# Mutating a minibinder against a lipocalin-like domain-containing protein

Target, a lipocalin-like domain-containing protein: MKKSIIFCALLVLFCSCSNDNIKAVTTDYQGKWELYQMSGNIPNGETTGAAMEWQEYYFFNTDGSFTKSRTRNGTKTEISGTYIITKIQEESFLELTYKTNSELIGSCYGNNKEELTILPNSVLSSSWKNCDGPGLEYKKTN

Starting design, a 77-residue minibinder: MSKYVERALEKLDEALKELDKEPDIEIVIERLPIIVEETLAEIIEEYPEITLSEAKKVRANMRREARHWLKERLERQ

Backbone model:
């Protein structure tokens, strides 16, 4: 019986475990999430597919990083950041923090943060519509 | 306007008056979303009967008010 067992137990005792929390959370949402529907804050109907004003996706990585890609008028722009899970009561949200300022950021505060509401059936819904932004709905495609 | 939204905006107004005393705009911008989330938590604690749908409406109304407040504060710089 070697001191290796004691060493492993001591590591567990000293672990602050923020990294473990990040891994567990980000594994659930890893992959590509494509914008499939846009809507306005006023009644003017939803658009889908090629009728949407732009094409867009997020790619969430298991290390807690992500990229956001938007294609508009044939031009692709990509930005990146990190994400965590936050909660209200029983509902969870992805909170995204970007590394740089960009017009791609659907921010309620005009800052470098976004929020996506996690809905049933593998749907993410941007919270930006609740603060003067468009309605943006995303589904997991890979 | 629901009673939860009215109460939340009242609490937010008080917190924003205190935040307005902070001269460093970077601190104001960083603190504002924290204040909104803290105020929401207070509303949920004060009104345990509140539904998820109502809590989301409270949050949305507070975010809209906070965004308008911040825009006006930035115009005073």
């Amino acid at each position: 019986m070697k001191k290796s067992i004691i060493f492993c137990a001591l590591l567990v005792l000293f672990c602050s475990c923020s990294n473990d929390n990040i891994k567990a959370v980000t594994t659930d949402y890893q992959g590509k999430w494509e914008l499939y529907q846009m809507s306005g804050n006023i009644p003017n109907g939803e658009t889908t597919g090629a009728a949407m004003e732009w094409q867009e996706y997020y790619f969430f990585n298991t290390d807690g990083s992500f990229t956001k890609s938007r294609t508009r008028n044939g031009t692709k722009t990509e930005i990146s950041g990190t994400y965590i899970i936050t909660k209200i009561q029983e509902e969870s949200f992805l909170e995204l923090t970007y590394k740089t300022n960009s017009e791609l950021i659907g921010s309620c505060y005009g800052n470098n943060k976004e929020e996506l509401t996690i809905l049933p059936n593998s749907v993410l819904s941007s919270s930006w519509k609740n603060c003067d932004g468009p309605g943006l709905e995303y589904k997991k495609t890979n | 306007m629901s009673k939860y939204v009215e109460r939340a905006l009242e609490k937010l107004d008080e917190a924003l008056k205190e935040l307005d005393k902070e001269p460093d705009i970077e601190i104001v911008i960083e603190r504002l979303p924290i204040i909104v989330e803290e105020t929401l938590a207070e509303i949920i604690e004060e009104y345990p009967e509140i539904t998820l749908s109502e809590a989301k409406k409270v949050r949305a109304n507070m975010r809209r008010e906070a965004r308008h407040w911040l825009k006006e504060r930035l115009e005073r710089q």

The site on the target comprises strand residues I88, E91, F93, E95, K113 and E115, helical residues S127, K129 and N130, and loop residues Q89, E90, S107 to N111, C131 and D132. The starting design has no reliable modelled placement on the target. All structures and binding effects described here are computed, and none is measured.

## Mutant 1: positions 29, 33 and 60

The binder takes I to K at position 29, P to H at position 33 and A to V at position 60. The result is a far better predicted binder and becomes the best design so far.

A well-defined complex now appears. On binder helix 2, K29 rests against target G110, while H33 lies against target Y109 and K113 and hydrogen-bonds to N111. On helix 3, V60 meets target N130. Removing a proline may also steady helix 2, but this mutant cannot apportion credit among its mutations.

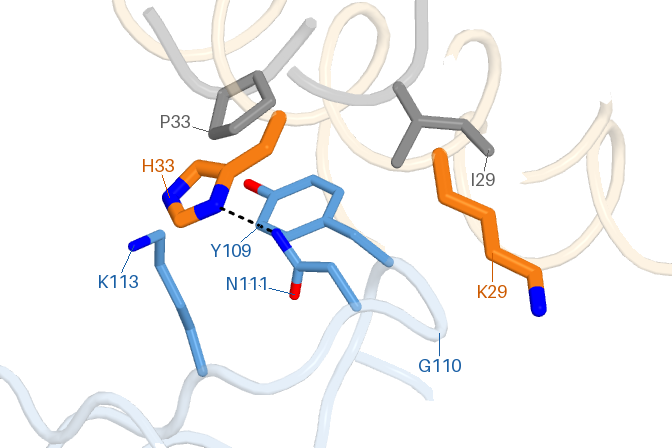
P to H at position 33 and I to K at position 29 near target Y109, G110, N111 and K113, with old side chains gray, new ones orange and target residues blue. The close-ups each come from a single predicted structure, whose polar contacts are dashed; some don't hold up in repeat predictions, and the text doesn't count them.

## Mutant 2: positions 30, 37 and 59

The mutations are E to L at position 30, E to D at position 37 and R to K at position 59. This is a far poorer predicted binder than mutant 1.

No dependable placement remains. In the best design so far, binder E30 hydrogen-bonds to target N111, E37 grazes target I88 and Y109, and R59 forms a salt bridge with target E115. Leucine's side chain cannot hydrogen-bond, and lysine keeps arginine's charge without its broad guanidinium group. Either could contribute.

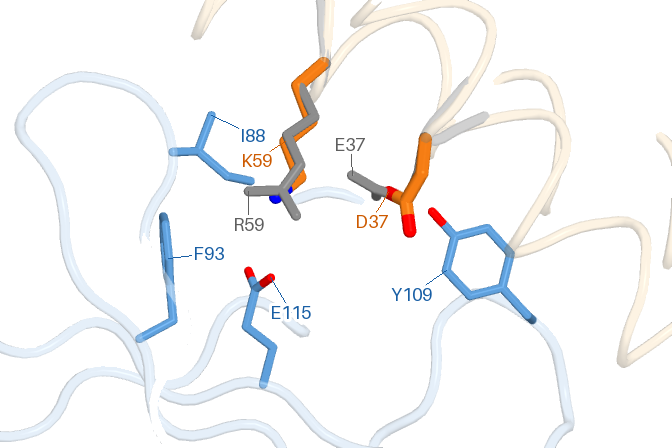
R to K at position 59 and E to D at position 37, overlaid on the earlier pose, with target I88, F93, Y109 and E115.

## Mutant 3: position 66

A to Y at position 66 gives a much poorer predicted binder.

Binder A66, on helix 3, only brushes target Y109, and with tyrosine there the complex becomes uncertain. A light contact need not mean spare room: the ring probably crowds Y109 or the binder's own helices.

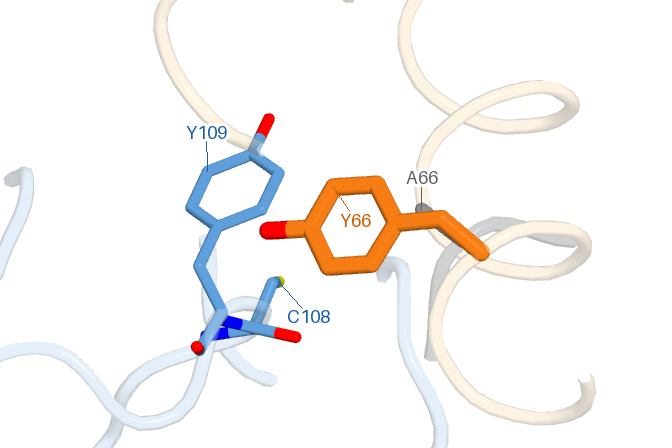
A to Y at position 66, overlaid on the earlier pose, with target C108 and Y109.

## Mutant 4: positions 33, 52 and 64

This mutant combines H to N at position 33, L to D at position 52 and R to H at position 64. It is a far poorer predicted binder.

The binder docks differently. N33 keeps none of histidine's contacts with target Y109, N111 and K113, and D52 loses leucine's packing on target Q89 and E91. Binder position 64, formerly skimming target N130 and C131, now hydrogen-bonds to E95 and lies against Y109. These new contacts evidently do not make up for the lost arrangement.

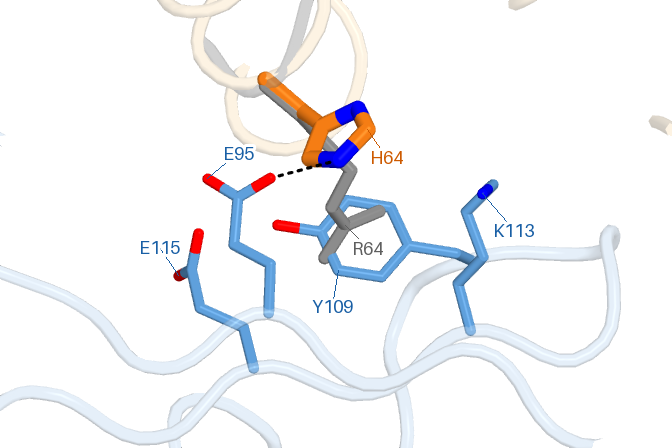
R to H at position 64, with the old binder overlaid on the mutant's pose, near target E95, Y109, K113 and E115.

## Mutant 5: position 67

With R to E at position 67, the design is a far poorer predicted binder.

Binder R67, on helix 3, lies against target C131, whereas the glutamate version has no trustworthy pose. The shorter side chain may lose that packing, and its negative charge may be repelled by neighbouring target D132.

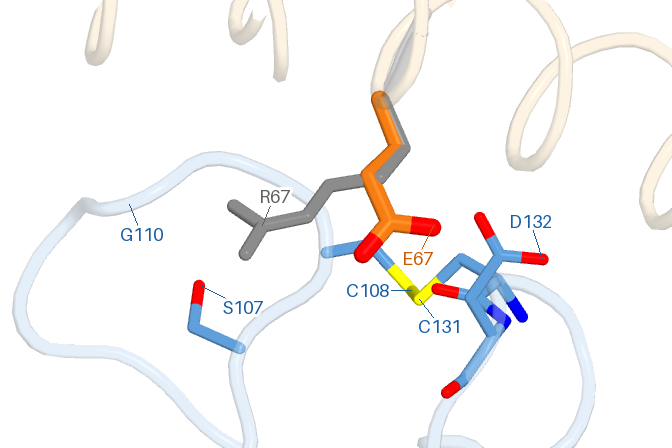
R to E at position 67, overlaid on the earlier pose, with target C108, C131 and D132.

## Mutant 6: positions 59, 63 and 70

Helix 3 receives R to K at position 59, R to Q at position 63 and L to I at position 70. A much poorer predicted binder results.

Binder R59 and R63 both form salt bridges with target E115 in the best design so far, and L70 sits against target Y109. The mutant cannot be placed with confidence. Weaker pairing with E115 is plausible, since glutamine is uncharged, but isoleucine's different shape could matter too. Lysine at 59 also appears in mutant 2, again alongside other mutations, so its own effect is unresolved.

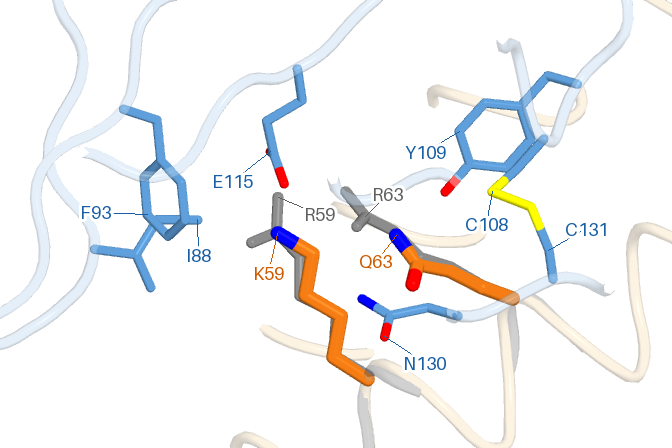
R to Q at position 63 and R to K at position 59, overlaid on the earlier pose, with target I88, F93, C108 and E115.

## Mutant 7: position 33

H to P at position 33 restores the starting residue and makes a far poorer predicted binder.

The defined complex disappears even though binder K29 and V60 remain, so the mutation at 33 is a necessary part of mutant 1's gain. Proline cannot reproduce histidine's hydrogen bond to target N111 or its ring's fit against Y109 and K113, and it may also distort helix 2.

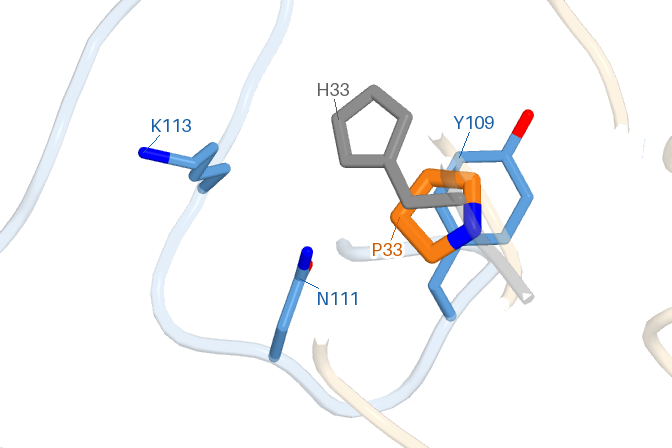
H to P at position 33, overlaid on the earlier pose, with target Y109, N111 and K113.

## Mutant 8: positions 30, 40 and 64

Here the mutations are E to K at position 30, L to V at position 40 and R to Y at position 64. The combination is a far poorer predicted binder.

Its position on the target is uncertain. Binder E30 had hydrogen-bonded to target N111, while L40 lightly touched target I88, and R64 target N130 and C131. A lysine at 30 could be repelled by nearby target K113, though the other mutations may share the blame.

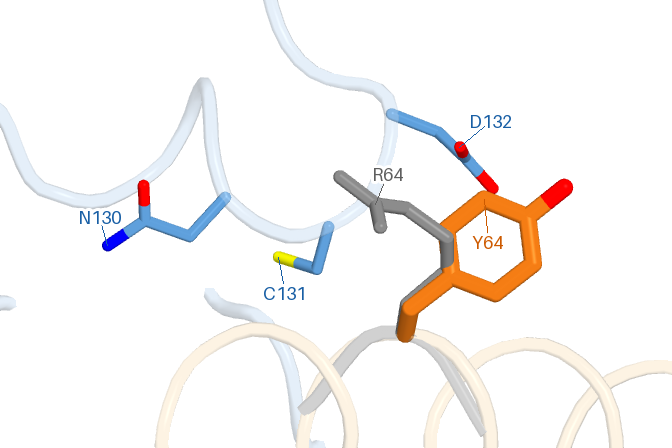
R to Y at position 64, overlaid on the earlier pose, with target N130, C131 and D132.

## Mutant 9: position 33

H to D at position 33 yields a much poorer predicted binder.

Aspartate can accept hydrogen bonds and might pair with target K113, yet no convincing pose emerges. Together with the proline result, and the asparagine in mutant 4, this suggests that the position needs histidine's combination of reach, polarity and a flat ring to lay against target Y109.

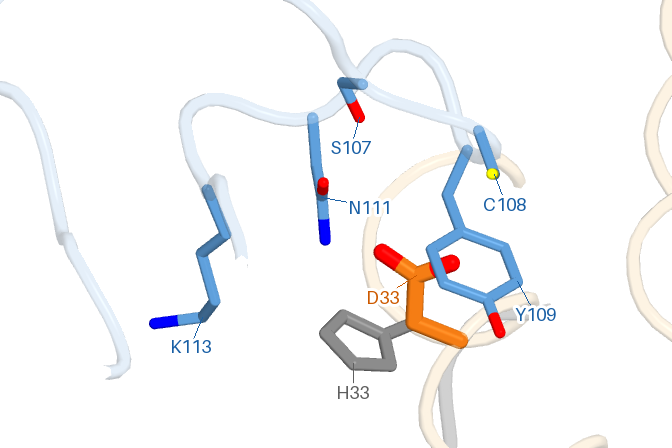
H to D at position 33, overlaid on the earlier pose, with target Y109, N111 and K113.

## Mutant 10: position 29

K to I at position 29, a return to the starting residue, is a far poorer predicted binder.

Binder K29's contact with target G110 is lost along with any settled placement, so mutant 1 depends on this lysine as well as on H33. A slender, flexible side chain may follow the exposed glycine backbone better than branched isoleucine does.

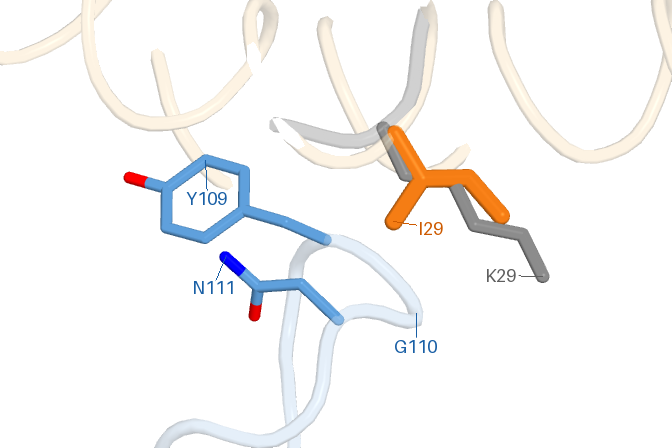
K to I at position 29, overlaid on the earlier pose, with target Y109, G110 and N111.

## Mutant 11: position 29

Changing K to Y at position 29 produces a far poorer predicted binder.

Tyrosine offers ample surface for target G110, but the pose is unreliable. Like isoleucine, it is uncharged and stiffer than lysine. Flexibility, charge or both may be required, and the contact with G110 does not distinguish them.

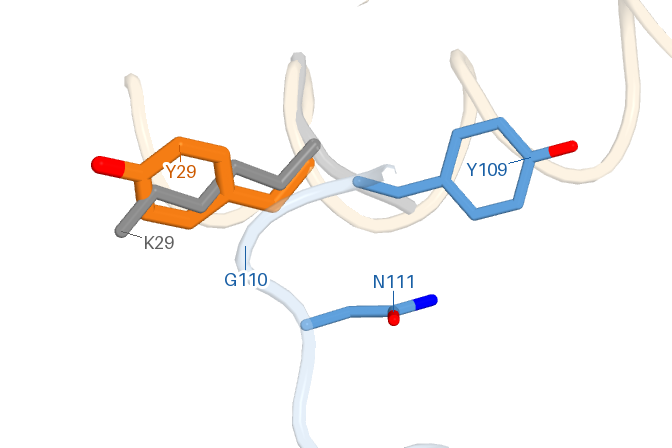
K to Y at position 29, overlaid on the earlier pose, with target Y109, G110 and N111.

## Mutant 12: positions 32, 52 and 55

The binder takes L to M at position 32, L to V at position 52 and A to V at position 55. It is a much poorer predicted binder than mutant 1.

Binder M32 lies against target Y109 as leucine did. V52 retains target Q89 and E91 and adds E90, and V55 extends alanine's faint contact with target Q89 to I88. The contacts do not explain the decline.

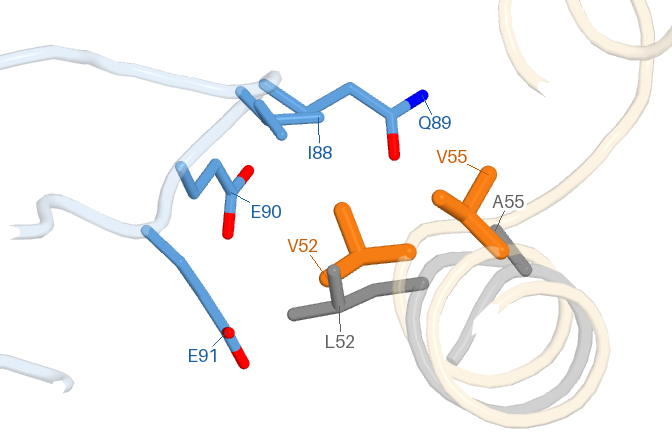
L to V at position 52 and A to V at position 55, with target I88, Q89, E90 and E91.

## Mutant 13: position 52

On its own, L to D at position 52 makes a far poorer predicted binder.

Binder L52, on helix 3, nestles against target Q89 and E91, while the aspartate version finds no secure pose. It probably gives up nonpolar packing and brings a negative charge close to target E90 and E91. This mutation alone could account for the decline in mutant 4.

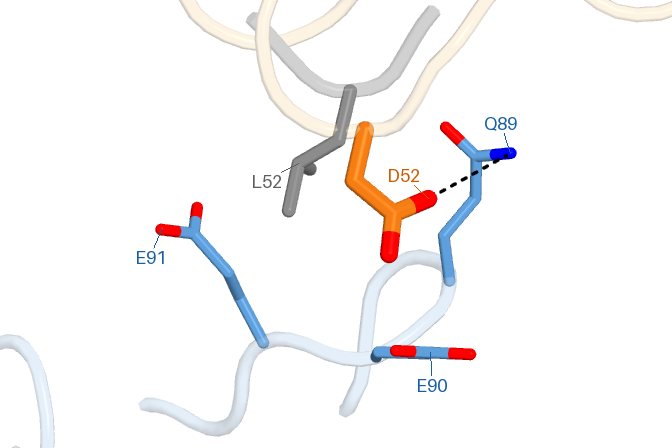
L to D at position 52, with target Q89, E90 and E91.

## Mutant 14: position 32

L to A at position 32 gives a better predicted binder, which replaces mutant 1 as the best design so far.

Binder L32, on helix 2, pressed against target Y109, and alanine only skims it. Less contact is favored here, perhaps because the smaller side chain lets Y109 settle among the surrounding binder residues. Alanine also suits a helix well.

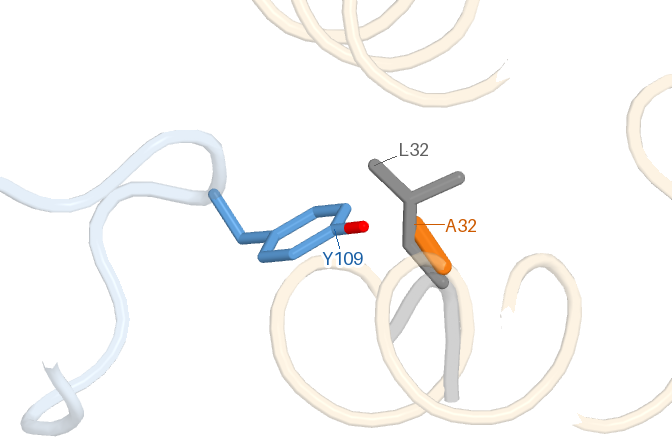
L to A at position 32, with the old binder overlaid on the mutant's pose, near target Y109.

## Mutant 15: position 55

A to V at position 55, made in mutant 14, yields a better predicted binder and is carried forward.

Binder A55, on helix 3, just reaches target Q89, and valine lightly touches I88 too. The added methyl groups may fill a small gap beside that hydrophobic residue. Mutant 12 also carried this valine, so its decline more likely stems from M32, V52 or the combination.

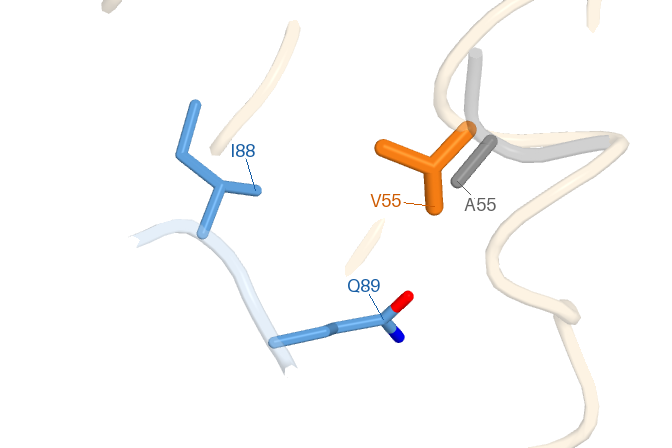
A to V at position 55, with target I88 and Q89.

## Mutant 16: position 32

With A to Y at position 32, the design is a far poorer predicted binder than mutant 15.

The binder shifts to another pose, in which Y32 hydrogen-bonds to target Q89 in place of alanine's light contact with Y109. Alanine's advantage over both leucine and tyrosine suggests that space beside Y109 is tight.

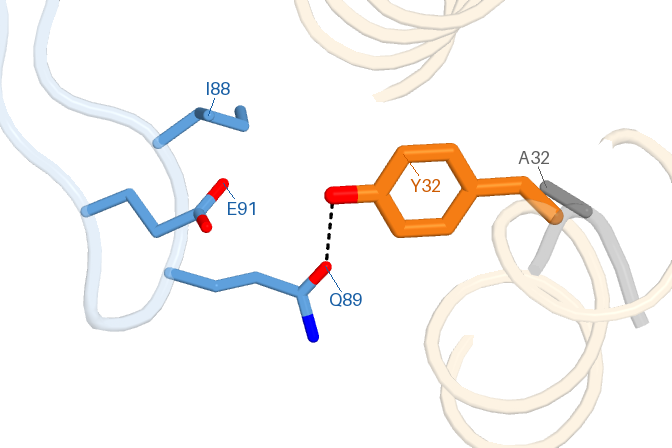
A to Y at position 32, with the old binder overlaid on the mutant's pose, near target I88, Q89 and E91.

## Mutant 17: position 33

H to P at position 33, this time in mutant 15, is a far poorer predicted binder.

As in mutant 7, removing the histidine that meets target Y109, N111 and K113 leaves no reliable complex. Binder A32 and V55 do not compensate.

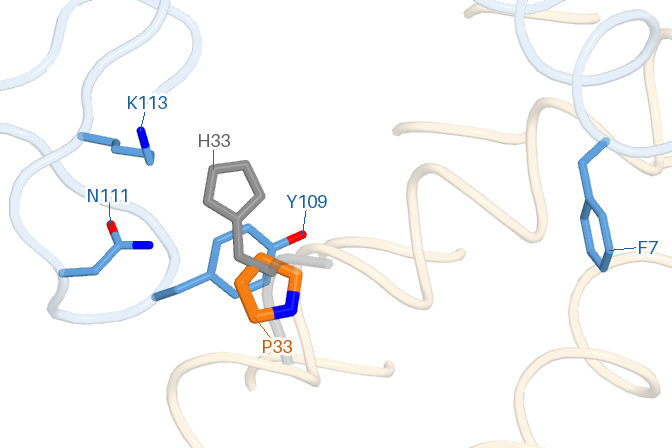
H to P at position 33, with target Y109, N111 and K113.

## The final design

The best design overall is mutant 15: MSKYVERALEKLDEALKELDKEPDIEIVKERAHIIVEETLAEIIEEYPEITLSEVKKVRVNMRREARHWLKERLERQ

It differs from the start by K29, A32, H33, V55 and V60, and is a far better predicted binder, with a confidently modelled interface.

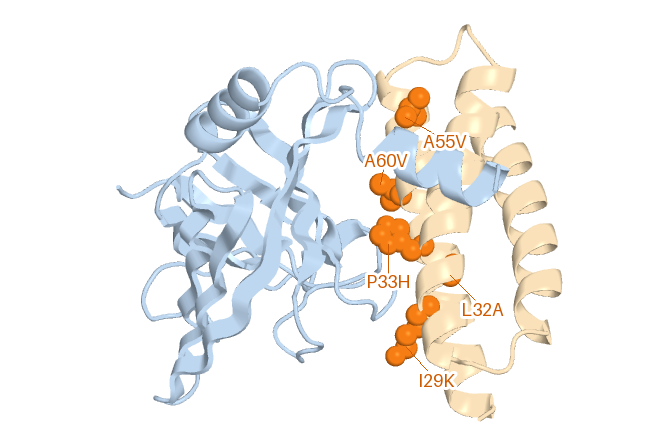
The whole final complex, with the target pale blue, the binder pale orange and side chains that differ from the start as orange spheres.

## What this target wants from a binder

The predictions favor a two-helix face that holds the target's Y109 loop. On binder helix 2, they favor lysine at 29 against target G110 and histidine at 33 against target Y109, N111 and K113, each supported by single mutations. Binder E30 hydrogen-bonds to target N111 and forms a salt bridge with K113. Binder V36 and L70 provide nonpolar packing for Y109, with small alanines favored at nearby positions 32 and 66.

On helix 3, the predictions favor leucine at 52 against target Q89 and E91, valine at 55 beside target I88, and arginine at 67 against target C131. Positive side chains meet the target's acids: binder K56 pairs with E91, and R59 and R63 with E115. Binder V60 packs against target N130, R64 hydrogen-bonds to that residue's backbone, and H68 hydrogen-bonds to target D132. The case for binder positions 30, 36, 56, 59, 60, 63, 64, 68 and 70 is less certain, because none is mutated alone.

The predictions disfavor proline or aspartate at binder position 33, isoleucine or tyrosine at 29, bulky rings at 32 and 66, and negative charge at 52 and 67, close to the target's own acidic residues.